The target was a ComK family protein.

Target sequence: MIQYIENTAEGSILYQEGAIIKLTISNLSYIKKKCIESLFTYDGYLKAIHKKLGFRYKVPVYIDDVTLMIPTKRVRDYDNIWINYASICELIEGLEGTDIIFYGNRQIHLKNSYQTLKKQIDELERIRFIKVKHFHS

Starting minibinder sequence: QRKVFLNKNAPYVIAALRRYMERAASRMRRGEDVEGAAREYVSLASQLATVERHAARVLRRQAEERQ

Co-folded model of the target and the binder:
């Protein structure tokens, strides 16, 4: 289960519980690849989310039930980090940002406010609710 | 003093991990990549145990705060 993905000069690094994997593609390219593996395009998803829900900025991406990706900055920014909501155990509000504790105790610090991250989580939960309602019997 | 977010997605993640474990177990029963399926099963079981343990801790803490 993915925890987070950051860019490097050589591509990106994928963090998982018990594993760190170097990728030769950017974190955005990896997200686009994961979307295709789930039979949709990233760009088509963004258009649908905008039309259905009005979300336009740092839009969370529901790929599958264990891959729910939140961008921390603009998706084309080199220093954007994708975090996986499915892997987040706790968000802890700090004075100068937010701590993310993943299942398995890996921890990162983001300069994003707790409230901004919580809003993106709420958006992602709205997206999941729509998908679960339409795709489960 | 500090806000702690409960991951409402935990039940869905637990259910998905269990489905993936059953798919790996089914592959082993069919003799399809038995070593790979066994490694996947053990990895998924470890992740499931971690999620369940942490989710239960968070839920207990929330229940205590309501009292």

All structures and binding outcomes described here were predicted by computer, and none was measured.

The first variant carried E35G, in the binder's second helix, where Glu35 had no lasting contact with the target. Predicted binding was about the same as for the starting design, which remained the reference, the best design so far. Gly35 made no steady contact either, although elsewhere binder His54 came to rest against target Gly104. Glycine usually costs a helix some stability, but any such cost did not show at this position away from the interface.

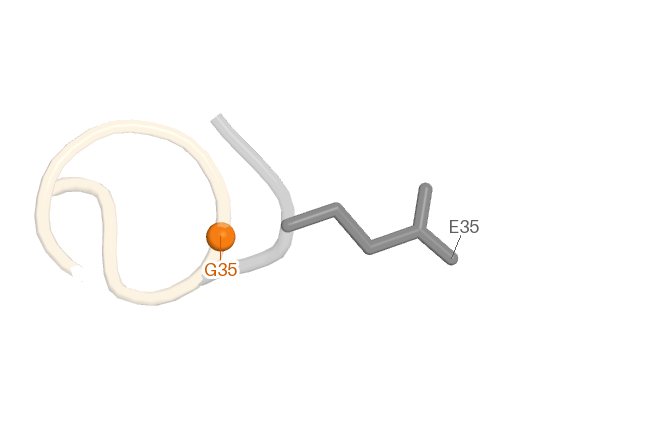
Close-up of E35G, with the old side chain gray and the new one orange; target residues, blue in these views, are too distant to be drawn here. Each close-up shows one of several predicted models, with close polar atoms joined by dashes; the discussion ignores those that don't recur across predictions.

R2I changed the binder's N-terminal loop, where Arg2 lay against target Ile92. The mutation was computed to be roughly neutral and was not kept. Ile2 gave up that packing and formed a main-chain hydrogen bond with the backbone of target Glu93, so one modest contact may simply have replaced another.

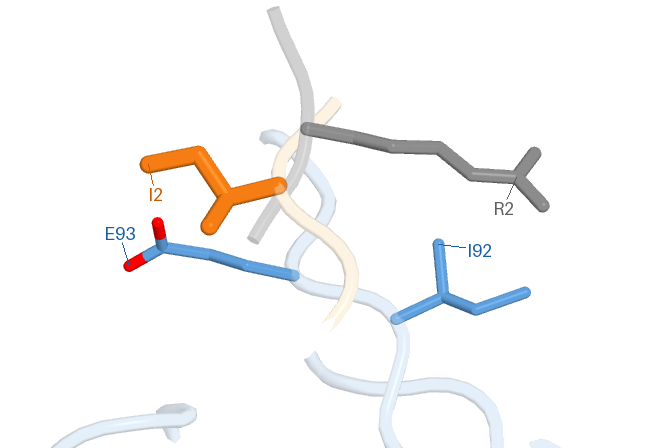
The R2I site, with target Ile92 and Glu93.

In the binder's first helix, V13K replaced a valine that nestled against target Met1 and Ala86. This variant was a poorer predicted binder than the reference and was set aside. It could not be placed on the target with confidence, so the contacts of Lys13 are unknown. A reasonable inference is that a long, charged side chain was hard to accommodate where a compact hydrophobic one had met two nonpolar partners.

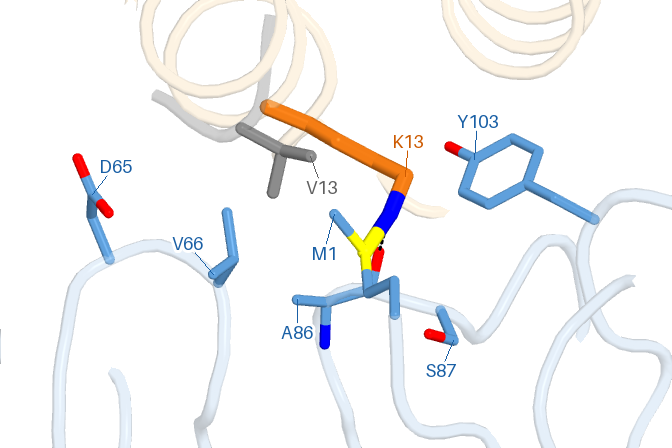
V13K among target Met1, Asp65, Val66, Ala86, Ser87 and Tyr103.

K8P fell in the loop between the binder's strand and its first helix, where Lys8 only grazed target Tyr85 and Glu125. Predicted binding became much stronger, and the variant took over as the reference. Pro8 itself did no more than brush target Tyr85, and the new contacts appeared earlier in the chain. The backbones of binder Lys3 and Phe5 gained hydrogen bonds to target Glu93 and Tyr114, respectively, and binder Val4 settled against target Ile92. Because proline's ring restricts the main chain, it may have held the loop in a shape that seated the neighboring strand more snugly.

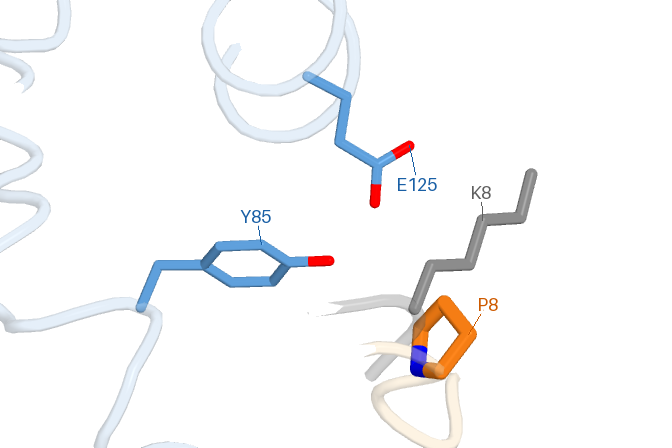
The K8P site, with target Tyr85 and Glu125.

With Pro8 in place, T50Y altered the binder's second helix. Thr50 had donated or accepted a hydrogen bond with target Glu17 while touching both that residue and target Tyr103. The mutation was computed to be unfavorable, and threonine stayed. Tyr50 lay against target Tyr103 and Gly104 but no longer engaged Glu17. Hydrogen bonds from binder Asn9 to target Arg128 and from binder His54 to the backbone of target Gly104 also disappeared, as did the packing of binder Asn7 against target Cys89. The ring probably carried its hydroxyl too far out to replace threonine's, and its bulk may have shifted the binder.

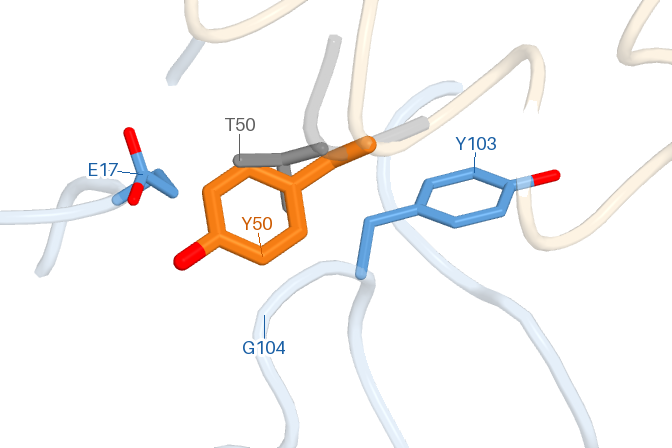
T50Y beside target Glu17, Tyr103 and Gly104.

One turn along the same helix, H54D replaced a histidine that touched target Cys89, Tyr103 and Asn105 and hydrogen-bonded to the backbone of target Gly104. Predicted binding hardly moved, and the reference kept His54. Asp54 preserved the hydrogen bond and the Tyr103 contact but lost the other two partners. Meanwhile binder Val58 met target Glu90, and binder Asn7 stopped packing against target Cys89. The histidine ring therefore seemed dispensable, at least when a smaller polar group could reach the same stretch of backbone.

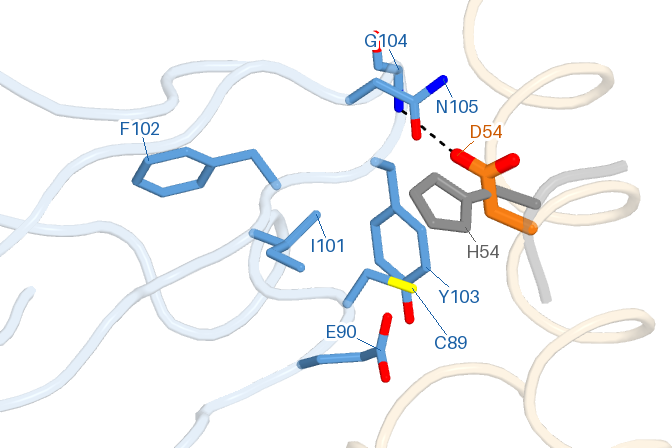
H54D with nearby target residues, including Cys89, Tyr103, Gly104 and Asn105.

N9Y sat at the start of the binder's first helix, where Asn9 leaned on target Tyr85 and hydrogen-bonded to target Arg128. The result was a better predicted binder, which became the reference and carried both Pro8 and Tyr9 forward. The tyrosine fitted among target Leu68, Tyr85, Ala86 and Arg128 and formed a hydrogen bond to the backbone of target Asp65. Its ring probably filled a largely nonpolar recess that asparagine was too small to occupy, while its hydroxyl found a polar partner. That apparently outweighed losing the Arg128 hydrogen bond, along with the packing of binder Asn7 against target Cys89 and of binder His54 against target Asn105.

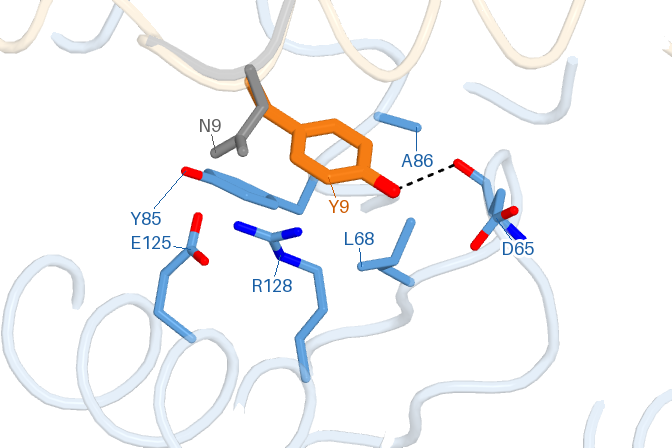
N9Y among target Asp65, Leu68, Tyr85, Ala86, Glu125 and Arg128.

Y12Q removed another aromatic ring from the binder's first helix, one that made only glancing contact with target Arg128. It was computed to make no appreciable difference and was not adopted. Gln12 skimmed the same arginine, and elsewhere binder His54 lost its hydrogen bond to target Gly104. Position 12 seemed too peripheral for a ring to offer much.

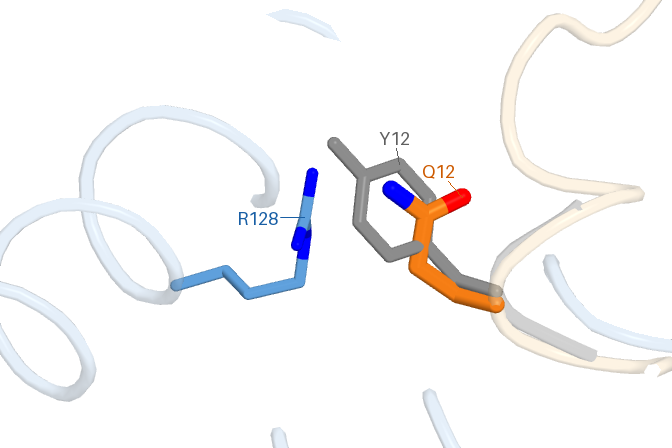
The Y12Q site, with target Arg128.

The next variant combined Y9E and L17K, both in the binder's first helix. Tyr9 had been lodged among target Leu68, Tyr85, Ala86 and Arg128 and bonded to the Asp65 backbone, whereas Leu17 scarcely reached target Val66. Predicted binding was much weaker, and neither mutation was retained. Glu9 still touched target Tyr85 and formed a salt bridge with Arg128, but it also sat near the negative charge of target Glu125. Binder Lys17 lay against target Met1 and paired with target Glu17, while binder Gln47 and Thr50 lost their respective holds on those same residues. Binder Arg57 gained a salt bridge to target Glu90. The new ion pairs apparently could not make up for lost aromatic packing, charge repulsion and displaced hydrogen bonds, though the damage cannot be divided between the two mutations.

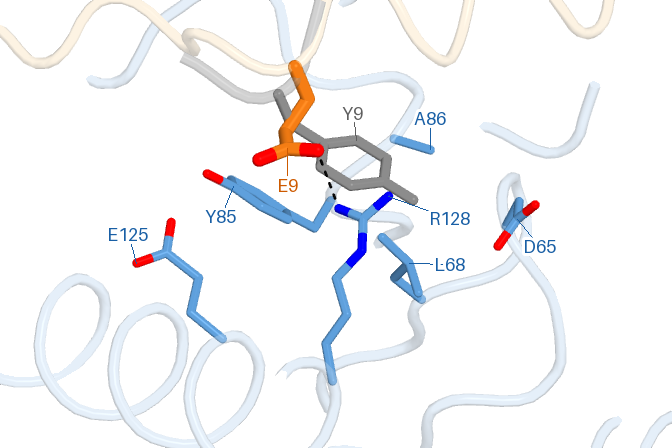
Y9E among target Asp65, Leu68, Tyr85, Ala86, Glu125 and Arg128.

Back in the binder's N-terminal loop, K3Y replaced a lysine that rested on target Glu93 and Tyr114 and used its backbone to hydrogen-bond with Glu93. The variant was neither a better nor a poorer predicted binder, so Lys3 remained. Tyr3 reproduced all of those contacts, although the backbone of binder Phe5 lost its bond to target Tyr114. Much of the grip here came from the main chain, which may explain why such different side chains served equally well.

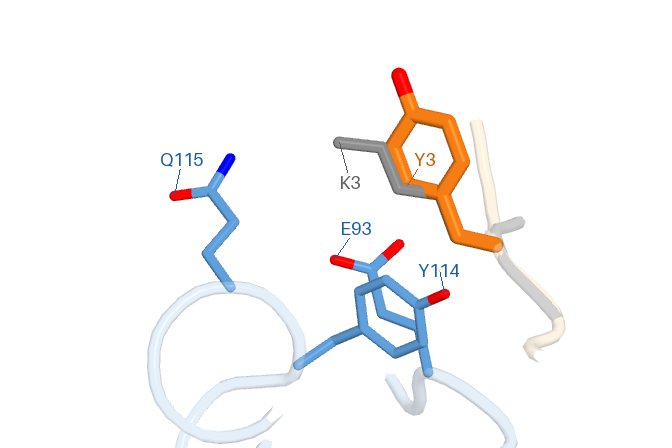
K3Y beside target Glu93, Tyr114 and Gln115.

R61G, toward the end of the binder's second helix, took away an arginine that formed a salt bridge with target Glu90. Predicted binding was essentially unchanged, and the reference stood. Gly61 had no persistent partner on the target, and the hydrogen bond from binder His54 to target Gly104 was lost as well. Salt bridges at the rim of an interface often add little because water competes for both charges, and that may have been the case here.

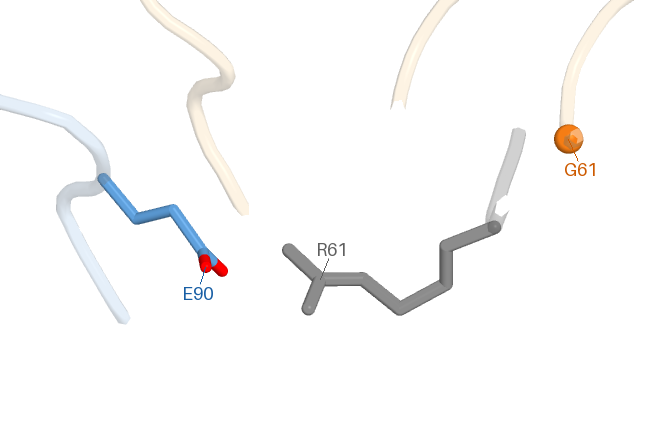
The R61G site, with target Glu90.

V4L lengthened a side chain on the binder's strand, where Val4 contacted target Ile92. This mutation was computed to be about neutral and was left out. Leu4 reached target Glu90 as well as Ile92, but the extra contact brought no evident benefit, perhaps because valine already covered the useful nonpolar surface.

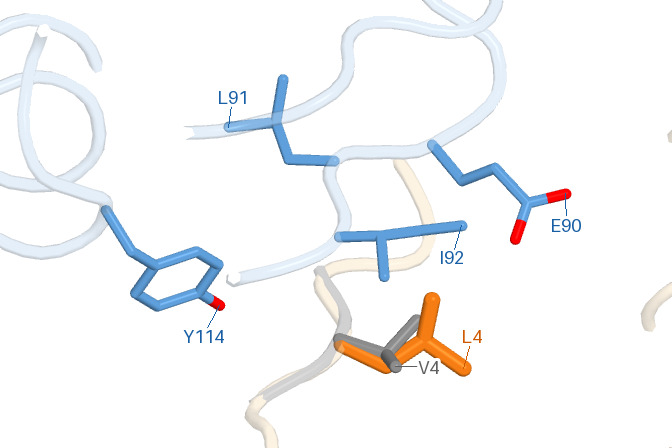
V4L with target Glu90, Leu91, Ile92 and Tyr114.

Y20R and A55V were made together. Tyr20, in the binder's first helix, had rested against target Val66, while Ala55, in the second, had no regular contact with the target. The pair was computed to be favorable, and both mutations joined Pro8 and Tyr9 in a new reference. Arg20 traded the Val66 contact for salt bridges with target Asp64 and Asp65, and binder Ala16 now touched Asp65 too. Val55 still made no steady contact. Matching a positive side chain to two adjacent carboxylates is the more obvious explanation, but neither mutation was tested alone, and valine could have contributed through the binder's own packing.

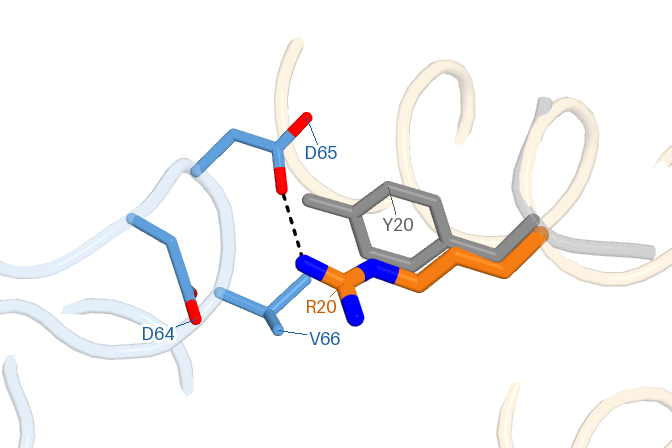
Y20R beside target Asp64, Asp65 and Val66.

V51F enlarged a residue in the binder's second helix that sat against target Tyr103. Predicted binding weakened, and Val51 was kept. Phe51 touched target Met1 as well as Tyr103, and binder Val55 also reached Tyr103. These added contacts do not explain the outcome, although crowding by the larger ring is one possibility.

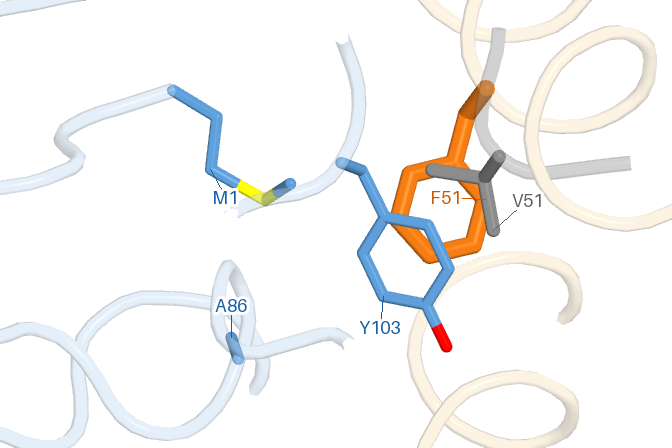
V51F with target Met1, Ala86 and Tyr103.

A16L changed the alanine in the binder's first helix that lay against target Asp65. The variant came out a poorer predicted binder and was dropped. Leu16 contacted target Asp65 and Val66, but binder Arg19 and Arg20 both lost their salt bridges to Asp65. The larger hydrophobic side chain probably obstructed their approach to the carboxylate, for which alanine had left room.

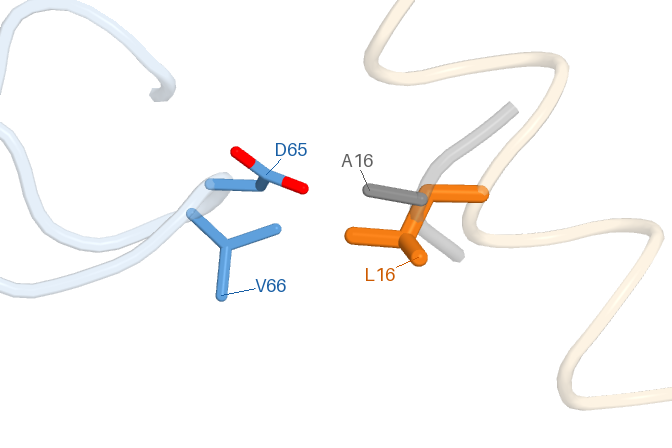
A16L beside target Asp65 and Val66.

R2N and V4Y were combined in the binder's N-terminal loop and strand. Both original residues touched target Ile92, and Arg2 also hydrogen-bonded to the backbone of target Glu93. Predicted binding stayed level with the reference, and the pair was not carried forward. Asn2 and Tyr4 each maintained contact with Ile92, but that hydrogen bond was gone. Binder Lys3 lost a backbone hydrogen bond to target Glu93 and its packing against Glu93 and Tyr114, while binder Val58 gained contact with target Glu90. The main-chain pairing with the target's strand survived, which may be why these losses were tolerated.

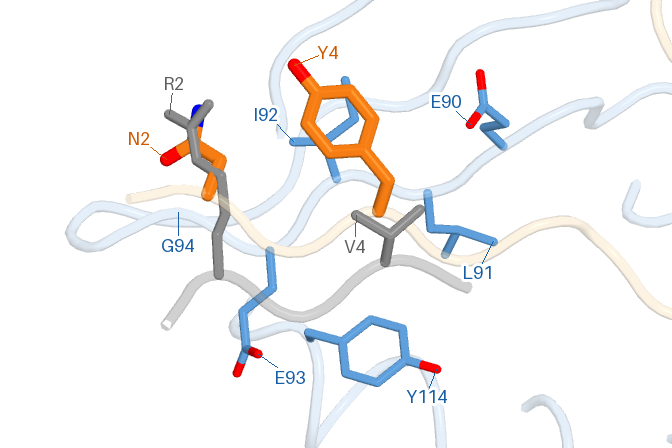
V4Y and R2N with target residues Glu90 through Gly94 and Tyr114.

The best design overall carried K8P, N9Y, Y20R and A55V. Its predicted binding was much stronger than that of the starting design, and its interface was modelled with confidence.

Final minibinder sequence: QRKVFLNPYAPYVIAALRRRMERAASRMRRGEDVEGAAREYVSLASQLATVERHVARVLRRQAEERQ

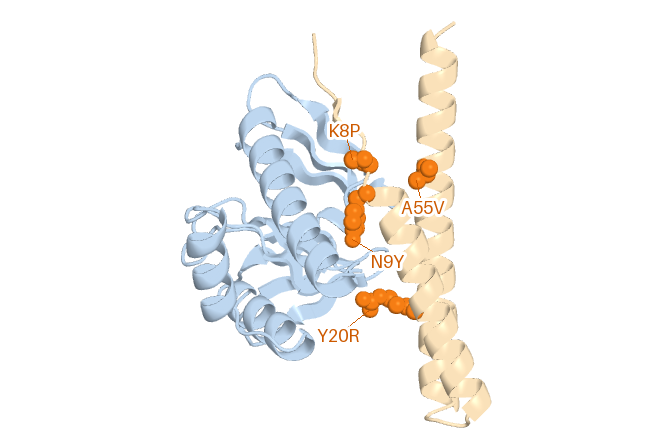
The whole final complex, with the target pale blue, the binder pale orange and the side chains changed by K8P, N9Y, Y20R and A55V shown as orange spheres.

Taken together, the predictions favored a binder that paired its backbone with the target strand from Cys89 to Glu93, using binder Lys3, Phe5 and Asn7. Binder Phe5 also sat among target Tyr85, Leu91, Tyr114, Lys118 and Ile121, and binder Asn7 hydrogen-bonded to target Tyr85 and Ile88, though neither position was varied. The clearest preferences were for proline at binder position 8, probably to shape the loop, and tyrosine at position 9, supplying both a ring and a hydrogen bond in the recess by target Tyr85. Arginines at binder positions 19 and 20 complemented the acidic patch at target Asp64 and Asp65, with the caveat that Arg20 was only introduced alongside Val55.

Elsewhere on the binder, the predictions favored compact side chains: valine at 13 against target Met1 and Ala86, alanine at 16 beside target Asp65, threonine at 50 to hydrogen-bond with target Glu17, and valine at 51 against target Tyr103. Binder positions 2, 3, 4, 12, 35, 54 and 61 tolerated the replacements tried without gaining from them. The changes to avoid, by these predictions, were lysine at 13, bulky residues at 16, 50 or 51, and glutamate at 9 combined with lysine at 17.